# Mutating a nanobody against a polyketide cyclase/dehydrase

Our target was a polyketide cyclase/dehydrase and lipid transport protein from Pseudomonadota.

Target sequence: MSPRVHASHRIVVDAPVDKAFMFFTPAGEEWWVDGWKPAYVYPPDGRTESGMVFTTGEGDALTIWSLIDFDLEAHWSRYSRCTPASRTSIVDVRCVALDDSRTAVCVSYTVTALNAAGKAALKDFEGERFAAMIDDWADKIGKCRERLLAASIR

Starting nanobody, numbered sequentially along the chain: QVQLQESGGGLVQPGGSLRLSCAASGFLLIDNGMSWVRQAPGEGREWVSSISGRSDKTFYAKSVKGRFTIARDNVKNTLYLLMDSLKSDDTAVYYCAKDNGKPPDRYDSWGQGTQVTVSS

The two are predicted to dock like this:
């Protein structure tokens, strides 16, 4: 039996919804995620689009990402995130404008373990542990806010 | 280079209190999420509590909520875990860890740990 967990957490980002949505793309995350080094497979220039494929990590941490859905009008996206030595996940990002300058962002992971290492990693997606991880994203984005607002994220 | 050093552990009776400290160097606590994680003998590591960076939001495992308090002193660059109403199930080595924000490697630096033993 492969264990599975679902976790969801909502944060507020101090940016208009069209800008905030782009922060949660591989190109956007280069600005605020420490150690984020995507290797773009398609398109090779890393332009964000539905069907995009990129990788992160090496060895047992190698992770293959596919952008399954990318909806600029509805401000939601869905990624397949597969770490073959560990687990596979569906990652959802949904953005809703709170006002002209603030956005509510709901981040959801559905994680399926592929082996014992993946089962151990499922603990990161339980309860307040997941909430703490996603709330740290809001702090990191806030630290880079002015640079992120000025950036042309493709 | 990032270094973390825990202290303040010891032997305490059930119902007692302890304060753990984690001195950090090589980075600023105010800029980083930090966690306390514990490991009982023969068990895997169990997340205990986290504090976010500048927003100072705190998070607790269900087993410790209401009894433990995570705090930080940004001037001393030191993380604390204030533990009240200790139970025998709290016996473990306690580690502080620097969060990296992205799975699968949730924590990119760890301390050496400090032993907490709760026994009558």
């Amino acid at each position: 039996m492969s264990p599975r967990v679902h976790a969801s957490h909502r944060i507020v980002v101090d940016a208009p919804v069209d800008k905030a949505f782009m922060f949660f793309t591989p190109a956007g995350e280069e600005w605020w995620v420490d150690g984020w080094k995507p290797a773009y497979v398609y398109p090779p220039d890393g332009r964000t689009e539905s069907g995009m494929v990129f990788t992160t990590g090496e060895g047992d941490a190698l992770t293959i990402w596919s952008l399954i859905d990318f909806d600029l009008e509805a401000h939601w996206s869905r990624y397949s995130r597969c770490t073959p030595a560990s687990r596979t996940s569906i990652v959802d990002v949904r953005c809703v404008a709170l006002d002209d300058s603030r956005t509510a962002v709901c981040v959801s992971y559905t994680v399926t373990a592929l082996n014992a290492a993946g089962k151990a990693a499922l603990k990161d997606f339980e309860g307040e542990r997941f909430a703490a991880m996603i709330d740290d994203w809001a702090d990191k984005i806030g630290k880079c806010r002015e640079r992120l607002l000025a950036a042309s994220i493709r | 280079q990032v270094q973390l050093q825990e202290s303040g552990g010891g032997l305490v009776q059930p119902g007692g209190s302890l304060r753990l400290s984690c001195a950090a160097s090589g980075f600023l606590l105010i800029d980083n999420g930090m966690s306390w994680v514990r490991q009982a003998p023969g068990e895997g590591r169990e997340w205990v509590s986290s504090i976010s960076g500048r927003s100072d939001k705190t998070f607790y495992a269900k087993s410790v909520k209401g009894r433990f308090t995570i705090a930080r002193d940004n001037v001393k660059n030191t993380l604390y875990l204030l533990m009240d109403s200790l139970k025998s199930d709290d016996t473990a080595v306690y580690y502080c860890a620097k969060d990296n924000g992205k799975p699968p490697d949730r924590y990119d630096s760890w301390g050496q740990g400090t032993q907490v033993t709760v026994s009558s």

Every structure and every effect on binding that follows was predicted by computation rather than measured.

## Trial 1: S52T

We began in the binder's CDR2 with S52T, which scored far above the starting design. Serine had hydrogen-bonded to target D139. Threonine kept that bond and also rested against D135 and D136 on the same helix, so its extra methyl group probably improved the fit. Elsewhere, binder K98 gained a salt bridge to target D34. This became the working design.

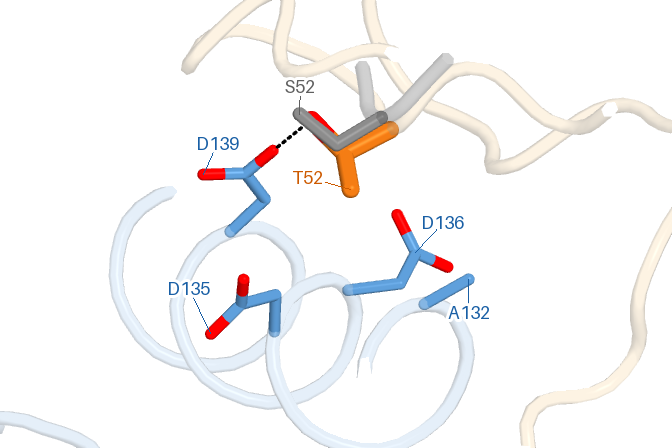
S52T, with the old side chain in gray, the new one in orange, and target A132, D135, D136 and D139 in blue. These views use one predicted model apiece and draw its polar contacts as dashes; some don't hold up in repeat predictions, and the text doesn't count them.

## Trial 2: S50V

S50V, also in CDR2, was strongly disfavored by the calculation. Both side chains only grazed target A132. Binder N32 gained a hydrogen bond to target K140, but T52 lost its packing against target D135 and D136, as did binder W47 against target E128. Perhaps the branched valine displaced its neighbors.

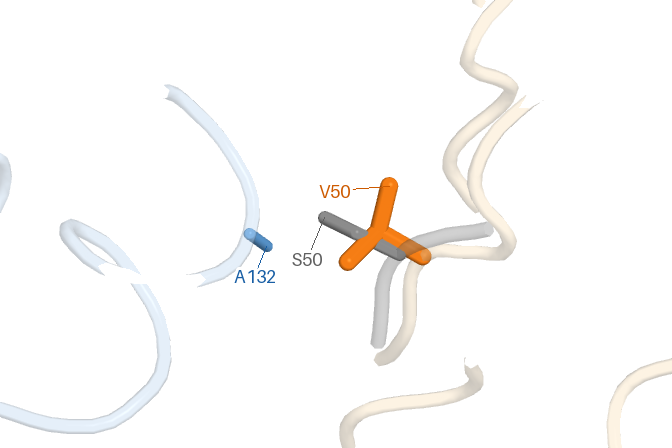
S50V beside target A132.

## Trial 3: G53Y

Next came G53Y in CDR2, which scored far below the working design. The glycine backbone had hydrogen-bonded to target D136 and D139, whereas the tyrosine variant could not be placed reliably. A loop lying so close to the helix may have had no room for a ring.

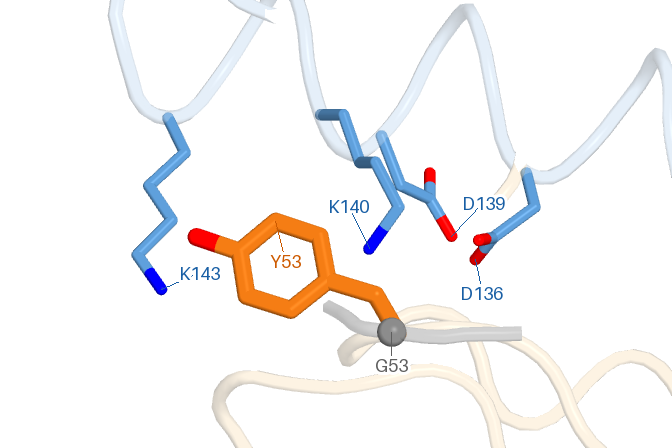
G53Y with target D136, D139, K140 and K143.

## Trial 4: D31R

In CDR1, the calculation heavily disfavored D31R. Aspartate had formed a salt bridge with target K143. Arginine still touched that lysine and made a backbone hydrogen bond to it, but an attractive pair had become two positive charges, the likely source of the penalty.

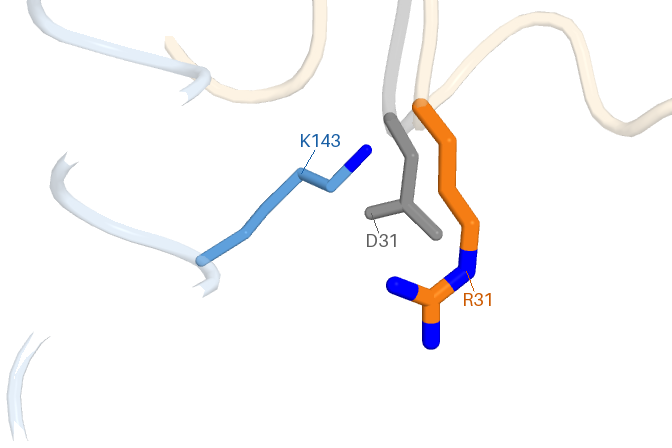
D31R next to target K143.

## Trial 5: T52K

Back in CDR2, T52K fell far below the working design. Threonine had fitted against target D135, D136 and D139; with lysine, no dependable binding arrangement emerged. You might expect those aspartates to welcome a positive charge, but the long side chain was probably too large for the space.

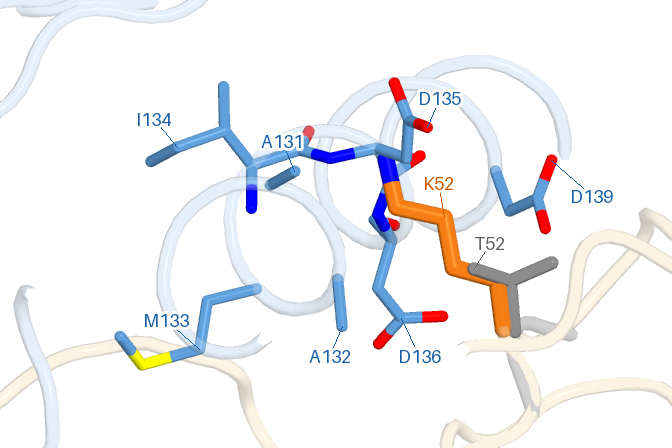
T52K laid onto the earlier design's pose, with target A132, D135, D136 and D139.

## Trial 6: R54I

R54I, in the same loop, scored below the working design. Both residues hydrogen-bonded to target D139 through the backbone, so the contacts did not explain the drop. Losing a positive charge near an acidic helix may have contributed.

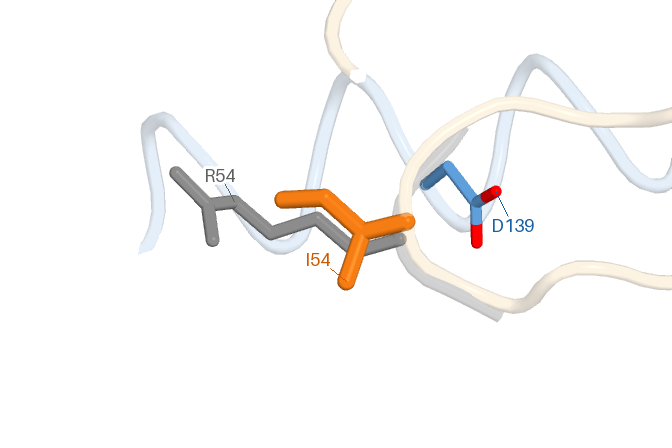
R54I near target D139.

## Trial 7: F59E

At the end of CDR2, F59E was strongly disfavored. Phenylalanine had lain across target E128, A131, A132 and D135, and the variant's placement was uncertain. Glutamate presumably gave up nonpolar packing over the alanines while bringing negative charge between acidic residues.

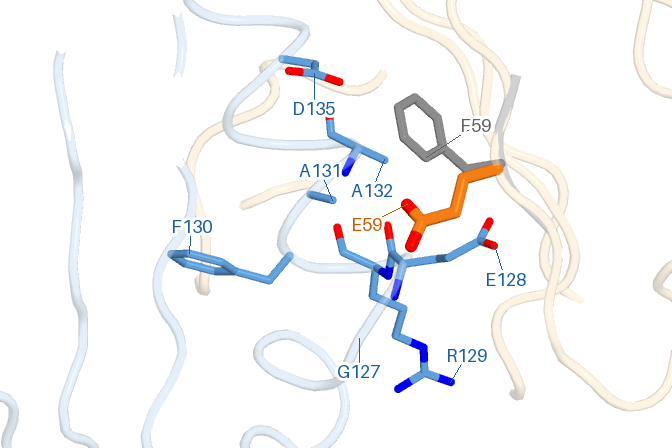
F59E superimposed on the earlier design's pose, with target E128, A131, A132 and D135.

## Trial 8: G101T

In CDR3, G101T was favored by the calculation. Threonine preserved glycine's backbone hydrogen bond to target W137, added packing against W32 and V33, and hydrogen-bonded to K140. Its methyl and hydroxyl groups seemed to suit this partly nonpolar, partly polar patch.

Binder N32, P104 and R106 also picked up contacts with target K140, A61 and D124, respectively, although binder K98 lost its salt bridge. The working design now carried S52T+G101T.

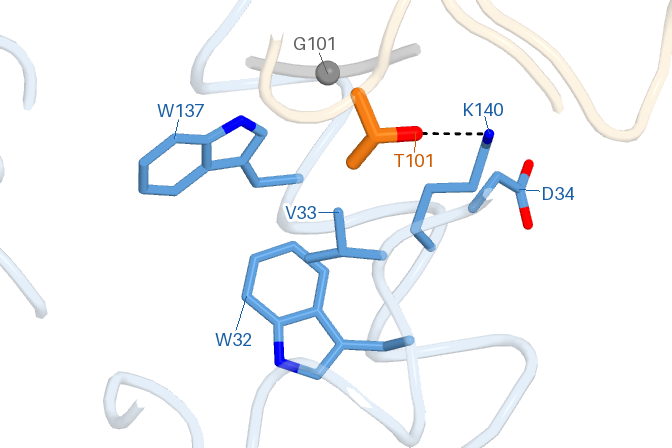
G101T among target W32, V33, D34, W137 and K140.

## Trial 9: F59M

The CDR2 mutation F59M scored far below this working design. The ring had covered target E128, A131, A132 and D135, and methionine yielded no trustworthy model of the complex. Hydrophobicity alone was apparently not enough here.

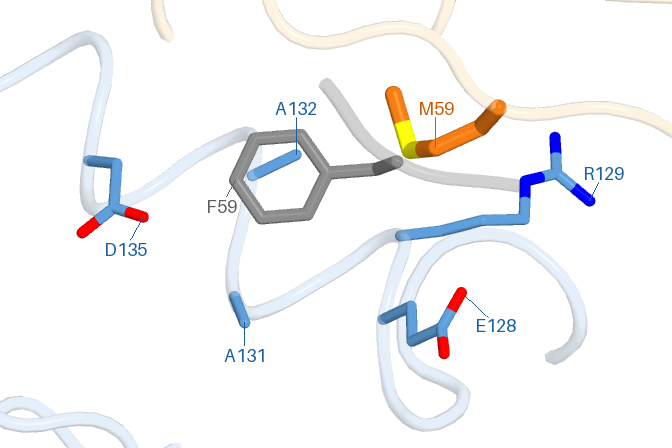
F59M with target E128, A131, A132 and D135.

## Trial 10: S55D

The calculation sharply disfavored S55D in CDR2. Serine had hydrogen-bonded to target D139 through both backbone and side chain, while the variant had no reliable placement. Swapping a hydroxyl donor for a carboxylate probably set up repulsion with D139.

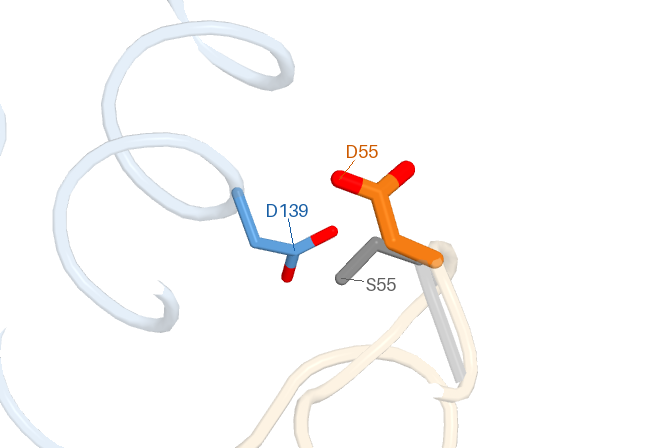
S55D beside target D139.

## Trial 11: P104W

P104W, in CDR3, scored about level with the working design and was not kept. Proline had touched target A61, whereas tryptophan found no lasting partner. Binder G53 gained a backbone hydrogen bond to target D136, possibly offsetting a small loss.

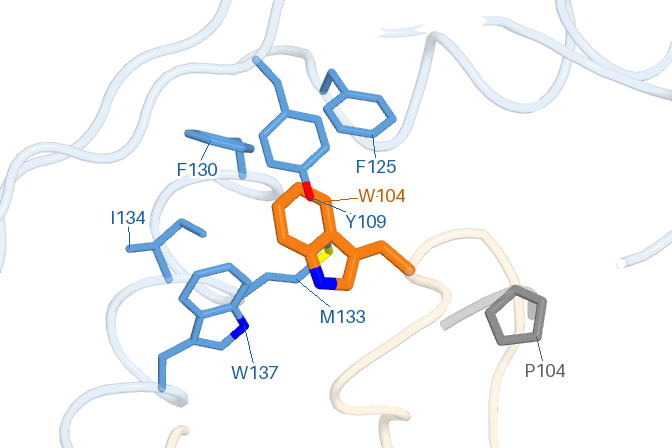
P104W, with the old binder laid onto the new pose, near target Y109, F125, M133 and W137.

## Trial 12: S50G

Removing a CDR2 side chain with S50G made little difference, and serine stayed. By now it had a hydrogen bond to target R129, while glycine made no persistent contact. Taken with S50V, this suggested that the position tolerated a smaller residue more readily than a branched, nonpolar one.

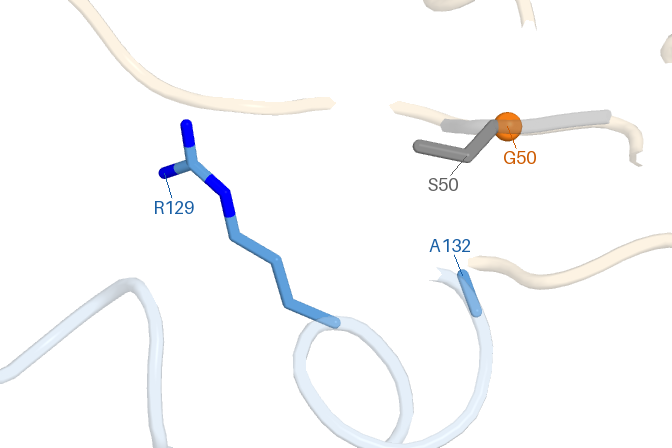
S50G with target R129 and A132.

## Trial 13: Y107H

Y107H in CDR3 was neither favored nor disfavored, so the working design stood. Tyrosine had leaned on target R129 and hydrogen-bonded to it; histidine held no steady contact. The loop traded other interactions, perhaps evenly: binder P103 gained packing with target Y109 and F125, while binder K102, P104 and R106 lost theirs with target W137, A61 and D124.

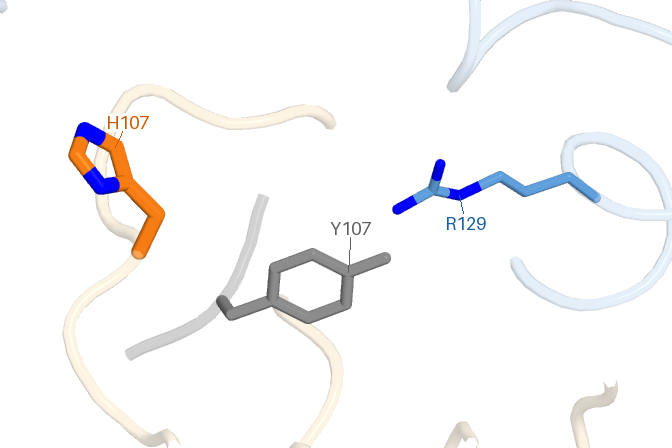
Y107H next to target R129.

## Trial 14: D105W

With D105W in CDR3, the prediction was essentially unchanged, and the mutation was left behind. Aspartate had lacked a stable partner. Tryptophan reached target S86, and binder P104 gained a backbone hydrogen bond to target R87. Notice that added contacts did not guarantee better predicted binding.

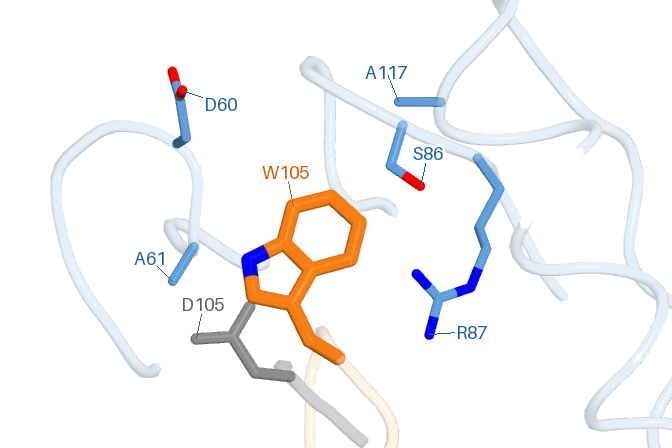
D105W among target D60, A61, S86, R87 and A117.

## Trial 15: P103D

P103D, again in CDR3, scored far above the working design. Proline had offered only a backbone hydrogen bond to target R81. Aspartate formed salt bridges with R81 and R87 on the target's strands, making charge complementarity the likely explanation.

The surroundings adjusted too. Binder K102 and G53 gained backbone hydrogen bonds to target R81 and D136, binder T101 exchanged packing on target W32 for K140, and binder P104 and R106 lost contact with target A61 and D124. The working design became S52T+G101T+P103D.

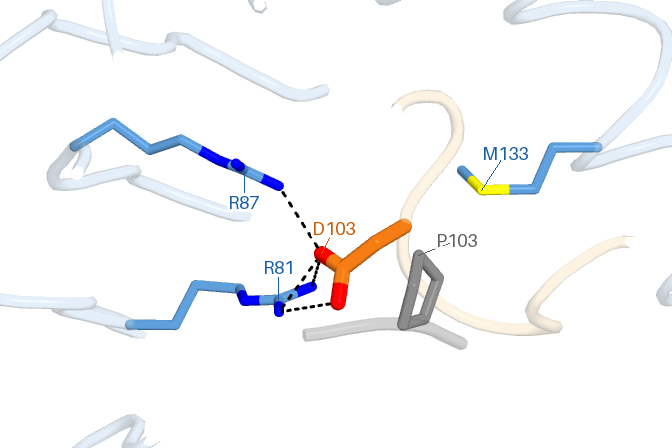
P103D with target R81, R87 and M133.

## Trial 16: Y107W

The CDR3 mutation Y107W scored on a par with the working design and was not adopted. Tyrosine's hydrogen bond to target R129 gave way to tryptophan packing, and binder D99 gained a salt bridge to that arginine. The two ways of engaging it appeared comparable.

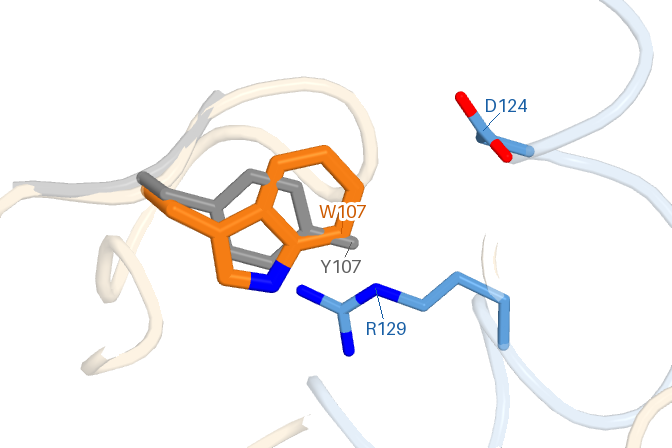
Y107W near target D124 and R129.

## Trial 17: K98E

Reversing a charge at the base of CDR3, K98E had no clear effect, so lysine remained. Its salt bridge to target D34, present again in the working design, disappeared, and glutamate found no consistent partner. A new bridge from binder D99 to target R129 may have compensated.

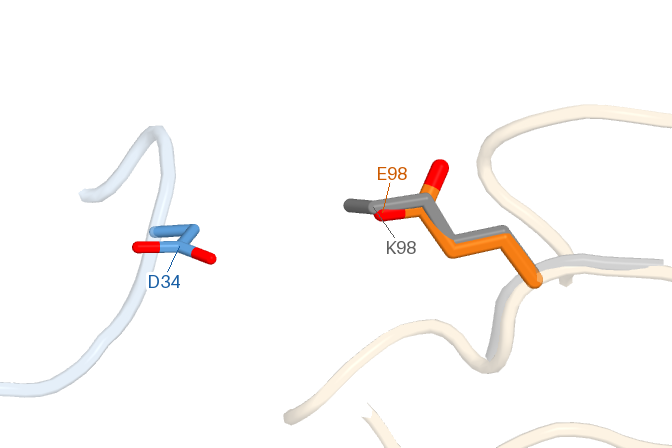
K98E beside target D34.

## Trial 18: F59M

F59M, now tried with P103D in place, was strongly disfavored. Methionine touched target E128 and A132 but missed A131 and D135, which phenylalanine had also covered. That supported the idea that this helix face called for a broad, flat ring.

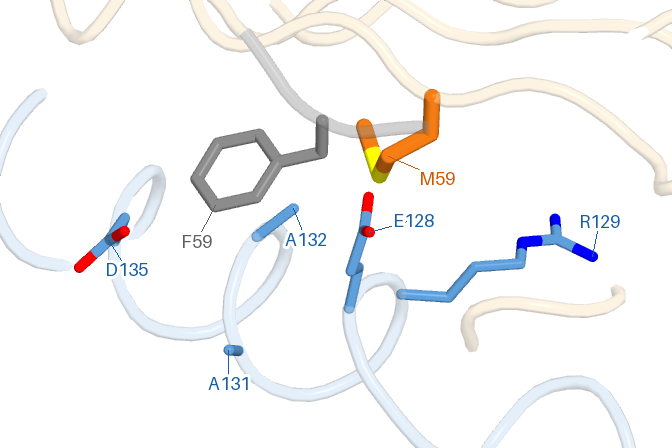
F59M against target E128, R129, A131, A132 and D135.

## The resulting design and what the predictions favored

The best design overall was S52T+G101T+P103D, which scored far above the start and had a confidently predicted interface.

Final sequence: QVQLQESGGGLVQPGGSLRLSCAASGFLLIDNGMSWVRQAPGEGREWVSSITGRSDKTFYAKSVKGRFTIARDNVKNTLYLLMDSLKSDDTAVYYCAKDNTKDPDRYDSWGQGTQVTVSS

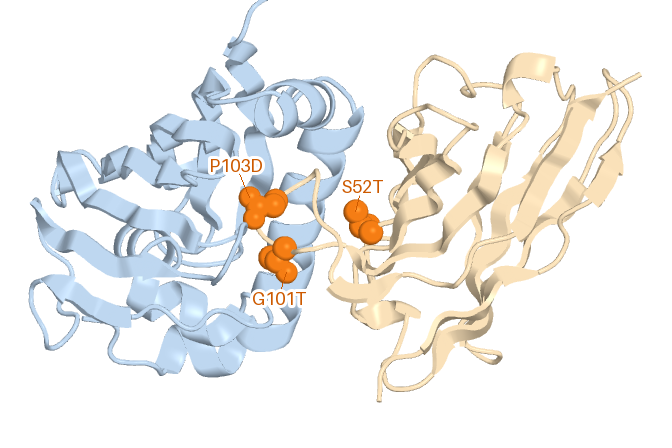
The whole final complex, with the target in pale blue, the binder in pale orange, and the side chains of S52T+G101T+P103D as orange spheres.

So what did this target want? Along its acidic helix, from E128 to D139, the predictions favored a close-fitting CDR2: threonine at binder position 52, glycine at 53, a small hydrogen-bond donor at 55 and an aromatic ring at 59. Arginine was preferred to isoleucine at 54. Binder K57 and K65 paired with target D135 and E128, though neither was varied.

Where the target was basic, the predictions favored acids, with binder D31 facing K143 and binder D103 facing R81 and R87. Threonine at 101 suited the mixed surface around target V33 and K140. Binder positions 98, 104, 105 and 107 tolerated the mutations tried, without benefit.

The changes to avoid, by these calculations, were valine at binder position 50, large side chains at 52 or 53, loss of the ring at 59, and like charges facing target D139 or K143.